Nanobody design against a Cohaesibacter HPt domain-containing protein

The target was an HPt domain-containing protein from Cohaesibacter, or possibly one domain of it. The site was a mostly helical surface, with hydrophobic side chains bordered by acidic and polar ones.

Target sequence: MQSQTVILDRDHLARQTMEDEDLQREVLQLFTDQMVLKLGQLDVGVVDRKEYAHSIKGAAKGIGAWQVAHAAEALEAGKGDTQNLVQALRLAVDETLLEIRSILNT

Starting design, a 117-residue nanobody: QVQLVESGGGLVQAGGSLRLSCAASGISIPGYLMAWYRQDPGKQRALVARILDPRYKKYDDSVKGRFTISRDNAKNTVHLQMNSLKPEDTAVYYCNARDFETERDYWGQGTQVTVSS

Backbone model:
């Protein structure tokens, strides 16, 4: 449960990028680009919600963005109102991207 | 069915050059961390070079300035240009692709490089 309150698990990210700061920065940039694209496509409403949620969950787990991963899992499972689930995912992504931008500006 | 196929290995005299190629199928290389590893007899695989398009490349200190990793997205291939080869470079060279989303590694079958003195 404590992992759900962390915006970005820096220790996980460091391990996944083999303690390589330049690799870490490139991976975070790619995640940012993916989230902008995929959330834009979810907004138009003609895409497979479960496939997109699954893909977002995988990308988020890869970098240690656990709040995004959990929101994506909820959307994938369809547990509750779809509009609320998509909004919860968008809020998690927005918060995570702010943290990522702070990292990339240093 | 992800498949990585290495080619370009062989026997070369010290000071010579070889160009290794890794043809990928079942994945589209953009977005994957691509790498070359080598395995000396009786040892574990060791990183030679890795690339994440287009801004990230890393080399083992022993090959810096002699080897260059590159990718050709149109041909879905990764290359390792190996110059100023030394007998110590003799190894089986493996292509690797890492998927950060699933944390999976894919490996080729390897290609032998032998550098004679």
């Amino acid at each position: 449960m404590q992992s759900q309150t962390v915006i970005l698990d820096r220790d996980h990210l460091a391990r996944q990028t083999m303690e390589d700061e330049d690799l870490q920065r490139e991976v975070l940039q790619l995640f940012t680009d993916q989230m902008v694209l995929k959330l834009g496509q979810l907004d138009v409403g003609v895409v497979d919600r479960k496939e997109y949620a699954h893909s977002i969950k995988g990308a988020a787990k890869g970098i240690g963005a656990w709040q995004v991963a959990h929101a994506a899992e909820a959307l994938e499972a369809g547990k509750g109102d779809t509009q609320n689930l998509v909004q919860a995912l968008r809020l998690a992504v927005d918060e995570t991207l702010l943290e990522i931008r702070s990292i990339l500006n240093t | 069915q992800v498949q990585l196929v290495e080619s370009g290995g062989g026997l070369v005299q010290a000071g010579g050059s070889l160009r290794l190629s890794c043809a990928a199928s079942g994945i589209s290389i953009p977005g994957y961390l691509m790498a070359w590893y080598r395995q000396d007899p009786g040892k574990q695989r060791a990183l030679v070079a890795r690339i994440l398009d287009p801004r990230y490349k890393k080399y083992d200190d022993s090959v810096k300035g002699r080897f260059t990793i590159s990718r050709d997205n149109a041909k879905n291939t990764v290359h390792l240009q190996m110059n100023s080869l030394k007998p110590e470079d003799t190894a089986v060279y493996y292509c690797n692709a890492r998927d950060f989303e699933t944390e999976r590694d894919y490996w080729g079958q390897g290609t032998q490089v032998t550098v004679s003195s």

Residues are numbered sequentially along each chain, without an antibody numbering scheme. All structures here were modelled, and every gain, loss or tie was a computed estimate, not a measurement.

In the starting design, Leu33 of CDR1 rested on target Leu23. In CDR2, Leu52 lay against target Leu23, Glu26 and Leu30, Arg50 and Arg55 formed salt bridges with target Asp20 and Glu26 respectively, and Tyr56 hydrogen-bonded to Asp20. In CDR3, Phe100 met target Gln16, Leu23 and Val27. Each trial changed the reference, meaning the best design up to that point.

1. Phenylalanine in place of Gly31, arginine in place of Pro54 and alanine in place of Glu101 were together favored by the calculation. Gly31 had made no stable contact, whereas the new ring lay against target Leu30, Phe31 and Ala59. Arg54 had no steady partner, and Ala101 kept contact with target Gly58 but not Ala59. Covering hydrophobic surface with the ring was a plausible source of the gain, though no change was tested alone. All three entered the reference.

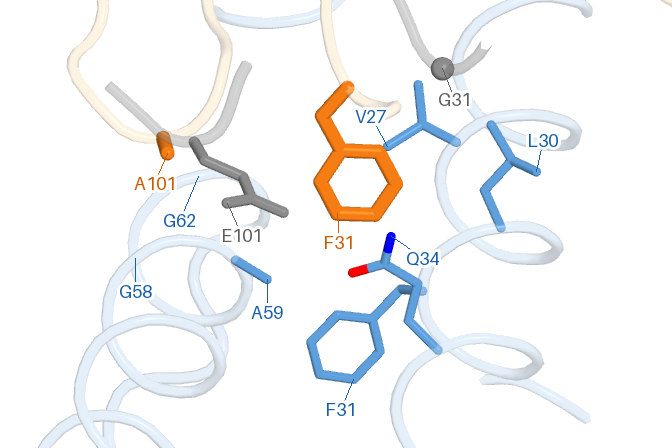
Phenylalanine in place of Gly31 and alanine in place of Glu101 near target Leu30, Phe31, Gly58 and Ala59, with old side chains gray, new ones orange and target residues blue. These views use one predicted model apiece and draw its polar contacts as dashes; the text counts only contacts that most of the models share.

2. Asparagine in place of Asp53, isoleucine in place of Tyr56 and glutamine in place of Ala101 underperformed badly in silico and were dropped. The model could not place the binder reliably. Tyr56 had hydrogen-bonded to target Asp20 and lain along Asp22, Leu23 and Glu26. Isoleucine lacks both its hydroxyl and its flat ring, making that change a likely but unproven cause.

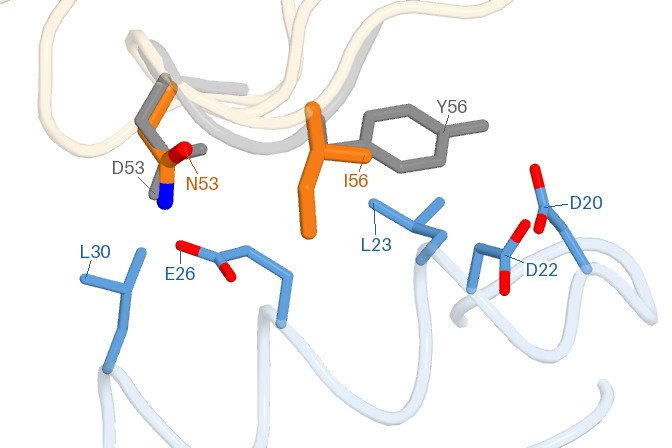
Isoleucine in place of Tyr56 and asparagine in place of Asp53, overlaid on the earlier pose near target Asp20, Asp22, Leu23 and Glu26.

3. Valine in place of Leu52, glutamate in place of Asp53 and lysine in place of Arg55 were expected to reduce affinity and were not kept. The shorter valine lost leucine's contacts with target Val27 and Leu30, and Glu53 only grazed the target. Lys55 failed to reproduce the salt bridge to target Glu26, and the Arg50 bridge to target Asp20 also went. Reach and shape apparently mattered even among chemically similar residues.

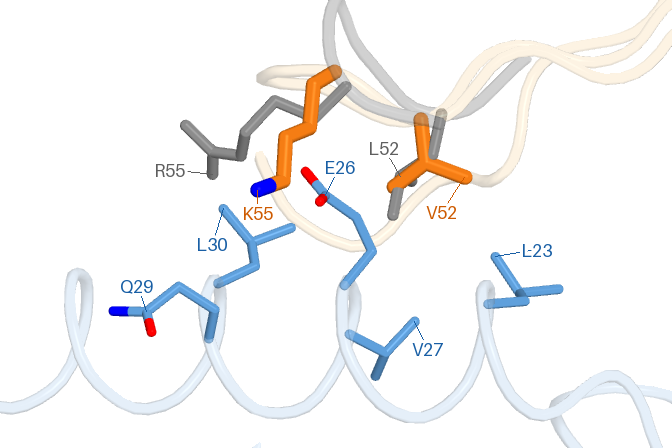
Valine in place of Leu52 and lysine in place of Arg55, with target Leu23, Glu26, Val27 and Leu30.

4. Arginine in place of Leu33 with histidine in place of Tyr56 was strongly disfavored by the calculation, and the reference stood. No dependable pose emerged. Arginine would bring a charge to where leucine had touched target Leu23, and the shorter histidine might not reach target Asp20. Either could have been responsible.

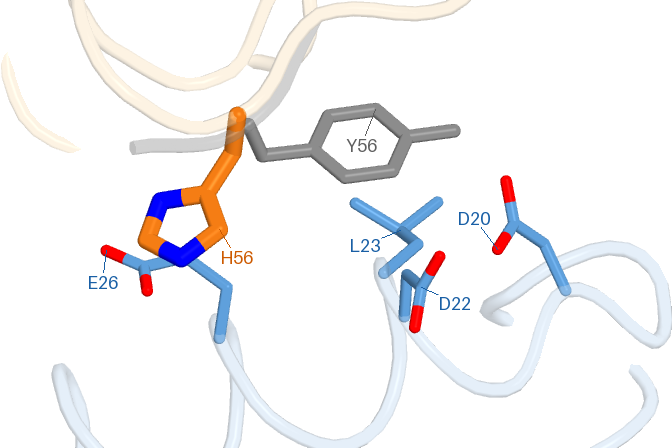
Histidine in place of Tyr56, overlaid on the earlier pose beside target Asp20, Asp22, Leu23 and Glu26.

5. Glycine in place of Leu33 and histidine in place of Arg50 fell far below the reference in silico and were discarded. The binding geometry became uncertain. Glycine left no side chain to cover target Leu23, while histidine, short and mostly uncharged, was probably a poor substitute for an arginine that had lain against target Met18 and paired with Asp20.

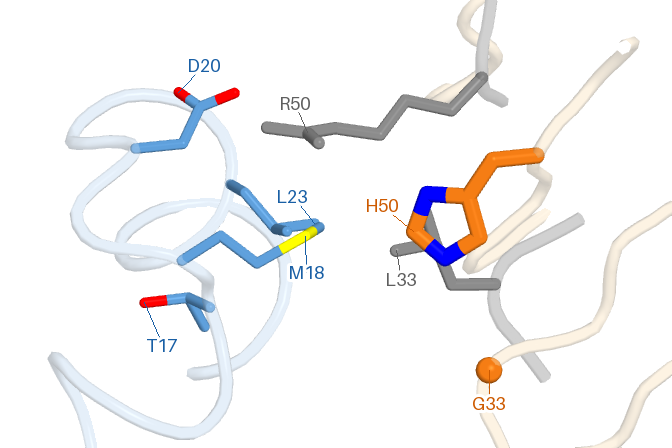
Histidine in place of Arg50 and glycine in place of Leu33, with target Met18, Asp20 and Leu23.

6. Histidine in place of Arg98, in CDR3, was expected to enhance affinity and became part of the reference. Both residues hydrogen-bonded to target Gln16, so the contacts did not explain the gain. A compact, largely neutral side chain may have suited this polar spot better than a long, charged one.

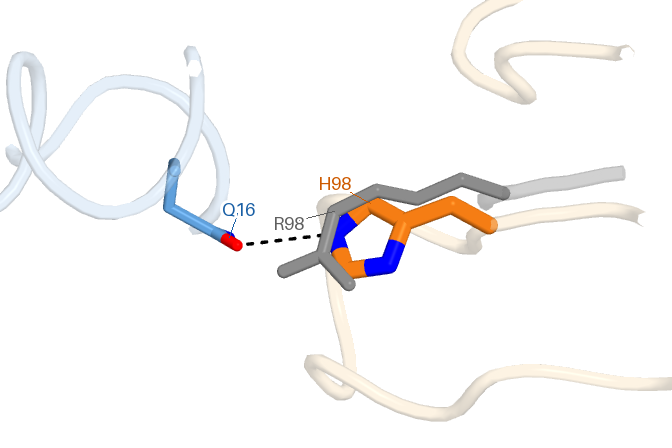
Histidine in place of Arg98, beside target Gln16.

7. Lysine in place of Asp53 underperformed in silico and was set aside. Asp53 had sat close to the like charge of target Glu26, but lysine formed no salt bridge there and lay on target Leu30 instead. Binder Arg55 lost its own bridge to Glu26, and Phe100 its backbone hydrogen bond to target Gln16. The added positive charge may have displaced the nearby arginine.

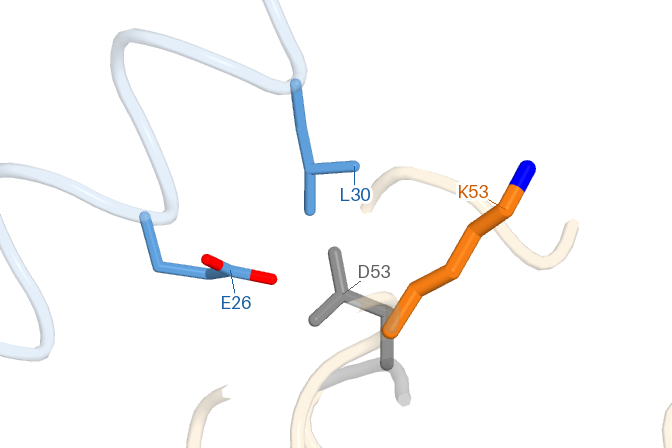
Lysine in place of Asp53, with target Glu26 and Leu30.

8. Aspartate in place of Phe100 was expected to reduce affinity sharply and was rejected. The model settled on no reliable pose. Phe100 had rested against target Gln16 and Val27, with its backbone hydrogen-bonded to Gln16. A small charged group presumably could not replace a large nonpolar ring there.

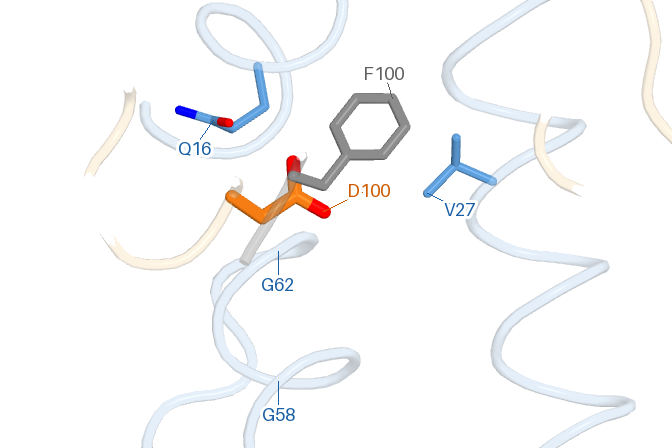
Aspartate in place of Phe100, with target Gln16, Val27, Gly58 and Gly62.

9. Aspartate in place of Pro30, threonine in place of Asp53 and glutamate in place of Ala101 performed about level with the reference in silico, so it was retained. Thr53 hydrogen-bonded to target Glu26, and Glu101 formed a salt bridge with target Lys61. However, Asp30 only brushed target Gln34, which proline had rested on, Arg50 left target Met18, and Phe100 lost its backbone bond to target Gln16. Gains and losses may have cancelled.

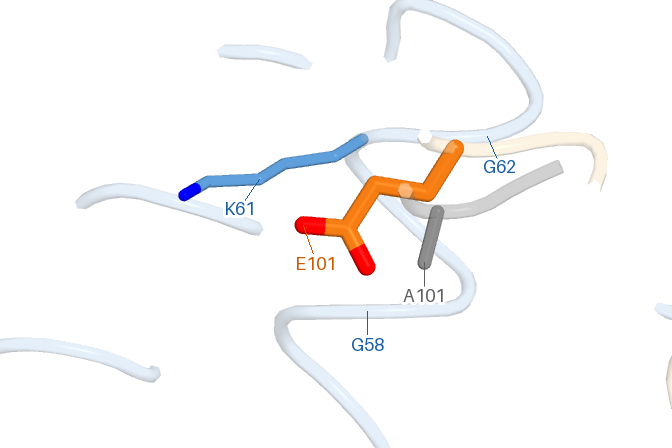
Glutamate in place of Ala101, with target Gly58, Lys61 and Gly62.

10. The calculation heavily disfavored serine in place of Phe100, and it was not kept. Serine made only glancing contact with target Gln16 and Gly62 and none with Val27. Farther away, Pro30 left target Gln34 and Arg50 lost its bridge to target Asp20. Since a neutral small residue suffered as aspartate had, the missing ring seemed a better explanation than charge alone.

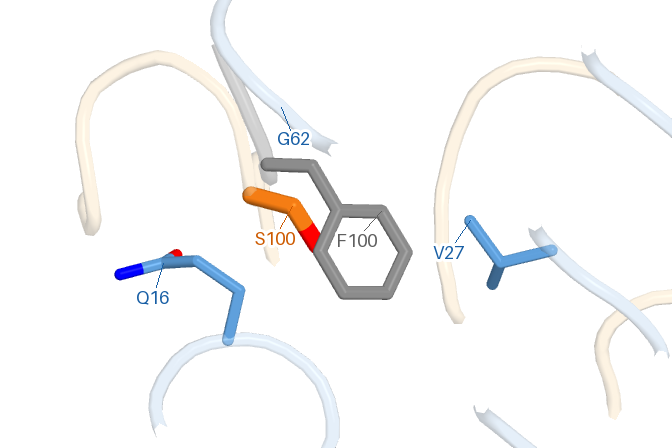
Serine in place of Phe100, with target Gln16, Val27 and Gly62.

11. Glycine in place of Leu52, asparagine in place of Asp53 and phenylalanine in place of Lys58 underperformed by a wide margin in silico and were abandoned. Gly52 gave up the contacts with target Leu23, Val27 and Leu30. The pose shifted, and binder Phe31 moved from target Leu30 and Phe31 to Asp33 and Leu37. Asn53 made a backbone hydrogen bond with target Glu26, while Phe58 found no lasting partner. Leu52 had perhaps been holding the binder in register.

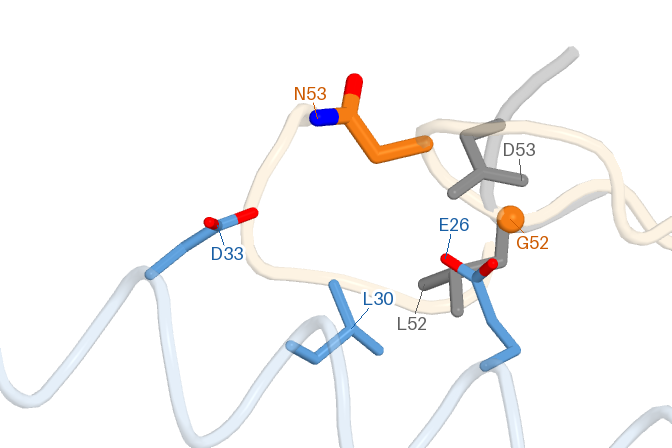
Glycine in place of Leu52 and asparagine in place of Asp53 near target Glu26, Leu30 and Asp33, with the old binder overlaid on the new pose.

12. Valine in place of Phe31 and threonine in place of Ala101 were disfavored by the calculation, leaving the reference unchanged. Valine scarcely reached target Gln34 and left the patch of target Leu30, Phe31 and Ala59. Thr101 hydrogen-bonded to the backbone of target Gly58, but this and other new contacts apparently did not repay the lost hydrophobic cover.

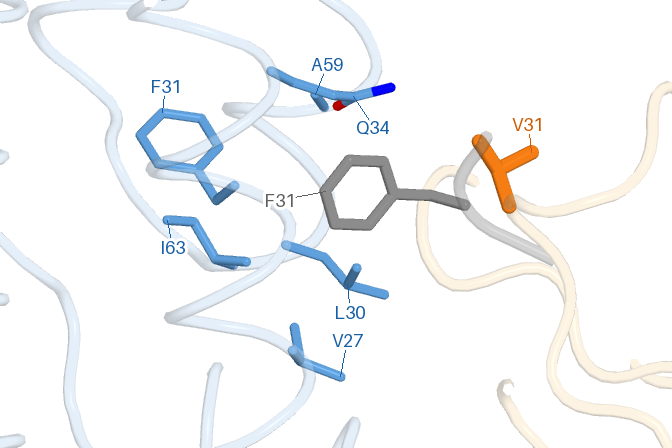
Valine in place of Phe31, with target Leu30, Phe31, Gln34 and Ala59.

13. Tyrosine in place of Phe31, threonine in place of Asp53 and glutamate in place of Ala101 were expected to leave affinity roughly unchanged and were not adopted. Tyr31 lay on target Gln34 instead of the hydrophobic patch. Thr53 again hydrogen-bonded to target Glu26, and Glu101 bonded to the backbone of target Ala59. Either tyrosine was an adequate substitute or these polar contacts offset its move.

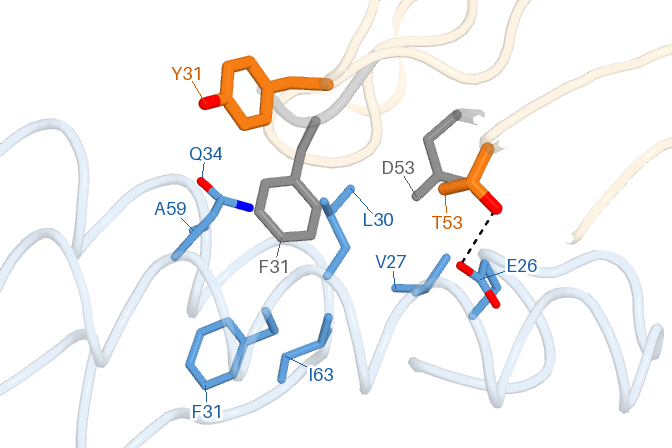
Tyrosine in place of Phe31 and threonine in place of Asp53, with target Glu26, Leu30, Phe31 and Gln34.

14. Methionine in place of Leu52 with tryptophan in place of Tyr56 was expected to reduce affinity greatly and went no further. Tryptophan preserved tyrosine's contacts, including the hydrogen bond to target Asp20, but methionine touched only target Leu23, losing Glu26, Val27 and Leu30. The Arg50 salt bridge also disappeared. This pointed toward position 52, although the bulkier tryptophan could have contributed.

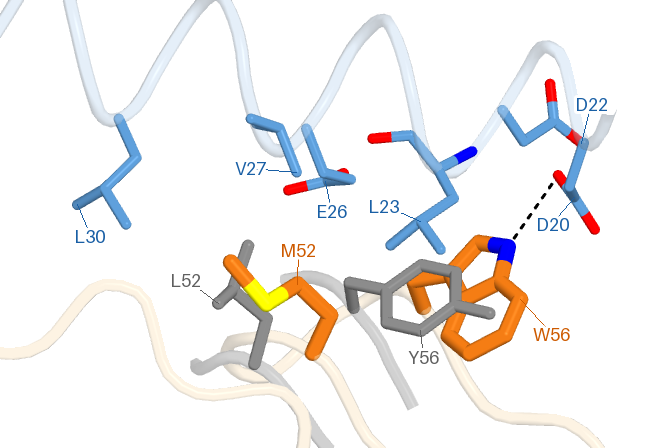
Tryptophan in place of Tyr56 and methionine in place of Leu52, with target Asp20, Leu23, Glu26, Val27 and Leu30.

15. Arginine in place of Leu33, glutamate in place of Arg55 and aspartate in place of Ala101 were markedly disfavored by the calculation, and none was kept. No trustworthy complex was predicted. Arg33 again put a charge where leucine had met target Leu23, and Glu55 would face target Glu26 with repulsion instead of a salt bridge. The effect of Asp101, near target Gly58, could not be separated from these.

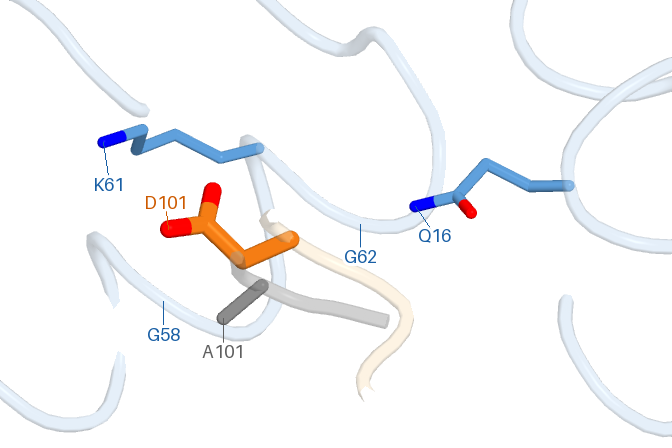
Aspartate in place of Ala101, overlaid on the earlier pose near target Gly58, Lys61 and Gly62.

16. Aspartate in place of Pro30 and isoleucine in place of Lys57 outperformed the reference in silico, and both were carried forward. Asp30 made a backbone hydrogen bond with target Gln34, while position 57 had no steady contact before or after. Binder Phe31 gained target Ile63, His98 bonded to the backbone of target Gln16, and Phe100 gained target Thr17 while losing its bond to Gln16. The loops may have seated better, but Asp30 had also appeared in the tie of trial 9, and neither change could be credited alone.

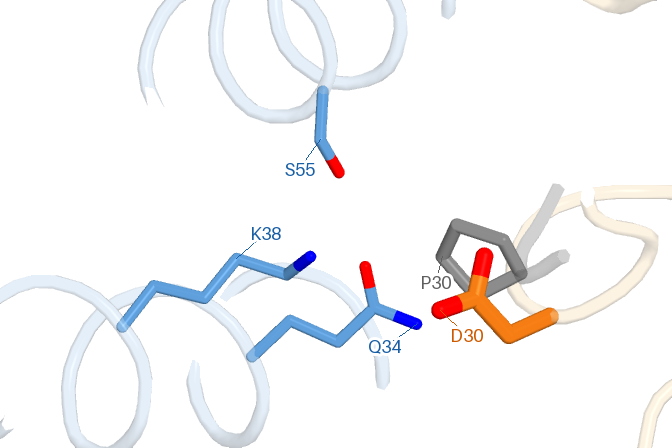
Aspartate in place of Pro30, with target Gln34, Lys38 and Ser55.

17. Glycine in place of Asp30 and arginine in place of Phe31 underperformed the new reference in silico and were dropped. Neither held a steady contact. The hydrogen bond with target Gln34 vanished, as did the ring's contacts with target Val27, Leu30, Phe31, Gln34, Ala59 and Ile63. Binder Lys58 gained a salt bridge to target Asp20, seemingly too little to compensate for the uncovered patch.

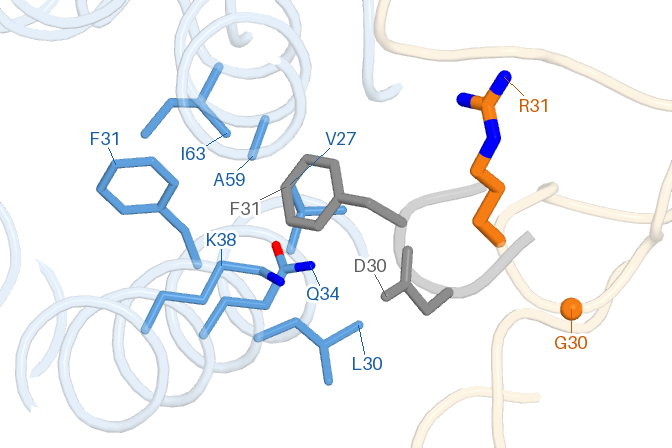
Arginine in place of Phe31 and glycine in place of Asp30, with target Val27, Leu30, Phe31, Gln34 and Ile63.

18. Isoleucine in place of Phe31, glutamate in place of Arg50 and histidine in place of Phe100 were expected to reduce affinity severely, so the reference remained. The binder could not be positioned with confidence. Both phenylalanines flanking target Val27 had given way to smaller residues, and Glu50 brought a negative charge toward target Met18 and the acidic Asp20. Any of these could have hurt.

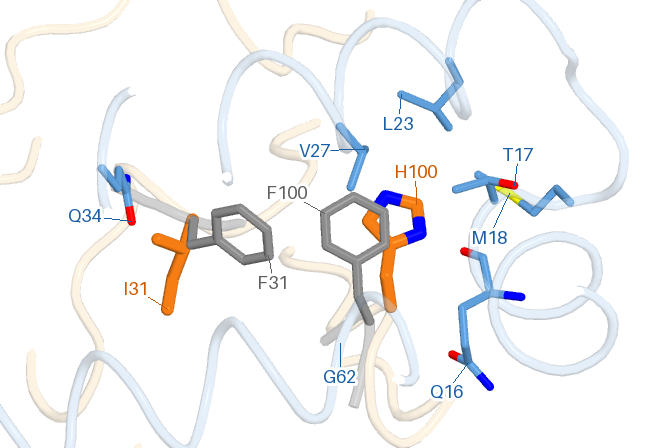
Isoleucine in place of Phe31 and histidine in place of Phe100, overlaid on the earlier pose near target Gln16, Thr17, Val27 and Gln34.

19. Glycine in place of Leu52 and serine in place of Tyr56 were strongly disfavored by the calculation and were not kept. No credible pose resulted. Both original side chains had covered target Leu23 and Glu26, and serine, despite its hydroxyl, was probably too short to take over tyrosine's bond to target Asp20.

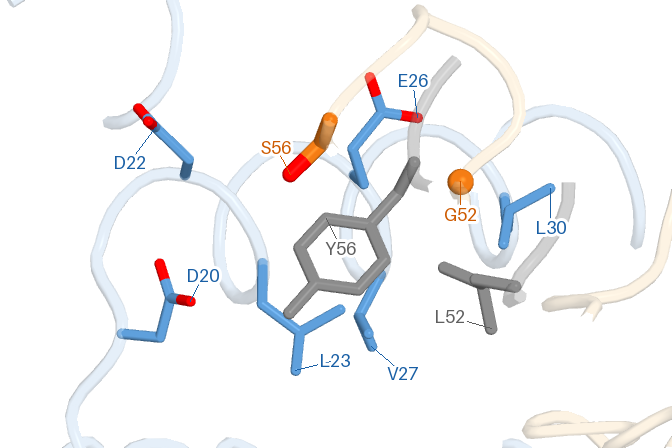
Serine in place of Tyr56 and glycine in place of Leu52, with target Asp20, Leu23, Glu26, Val27 and Leu30.

The best design overall came from trial 16. It far outperformed the start in silico and had a confidently predicted interface. It differed from the start by Asp30, Phe31, Arg54, Ile57, His98 and Ala101.

Final sequence: QVQLVESGGGLVQAGGSLRLSCAASGISIDFYLMAWYRQDPGKQRALVARILDRRYIKYDDSVKGRFTISRDNAKNTVHLQMNSLKPEDTAVYYCNAHDFATERDYWGQGTQVTVSS

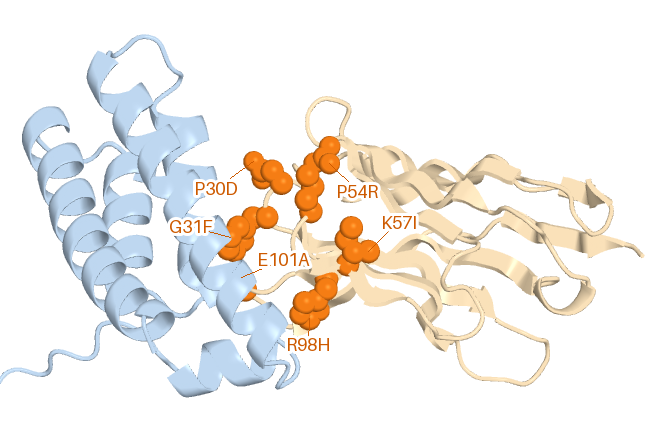
The whole final complex, with the target pale blue, the binder pale orange and the side chains that differ from the start as orange spheres.

The predictions favored broad hydrophobic cover of target Leu23, Val27, Leu30 and their neighbors. The clearest requirement was a large nonpolar residue at binder position 100, where small polar replacements for phenylalanine were very costly. Evidence from combined changes also supported Leu52, Leu33 and an aromatic ring at 31, with phenylalanine reaching target Phe31, Ala59 and Ile63.

Along the target's acidic edge, the calculations preferred Tyr56 bonded to target Asp20, Arg55 paired with target Glu26 (and finally Asp33), and Arg50 against target Met18, although each was only replaced alongside other changes. Histidine was favored over arginine at 98, beside target Gln16, and Asp30 with Ile57 was favored as a pair. Position 101 accepted alanine or glutamate, and 53 aspartate or threonine, in the combinations tried. The predictions argued against shrinking the hydrophobic side chains or giving them a charge, against acidic replacements for Arg50 or Arg55, and against lysine at 53 as a remedy for the like charge near target Glu26.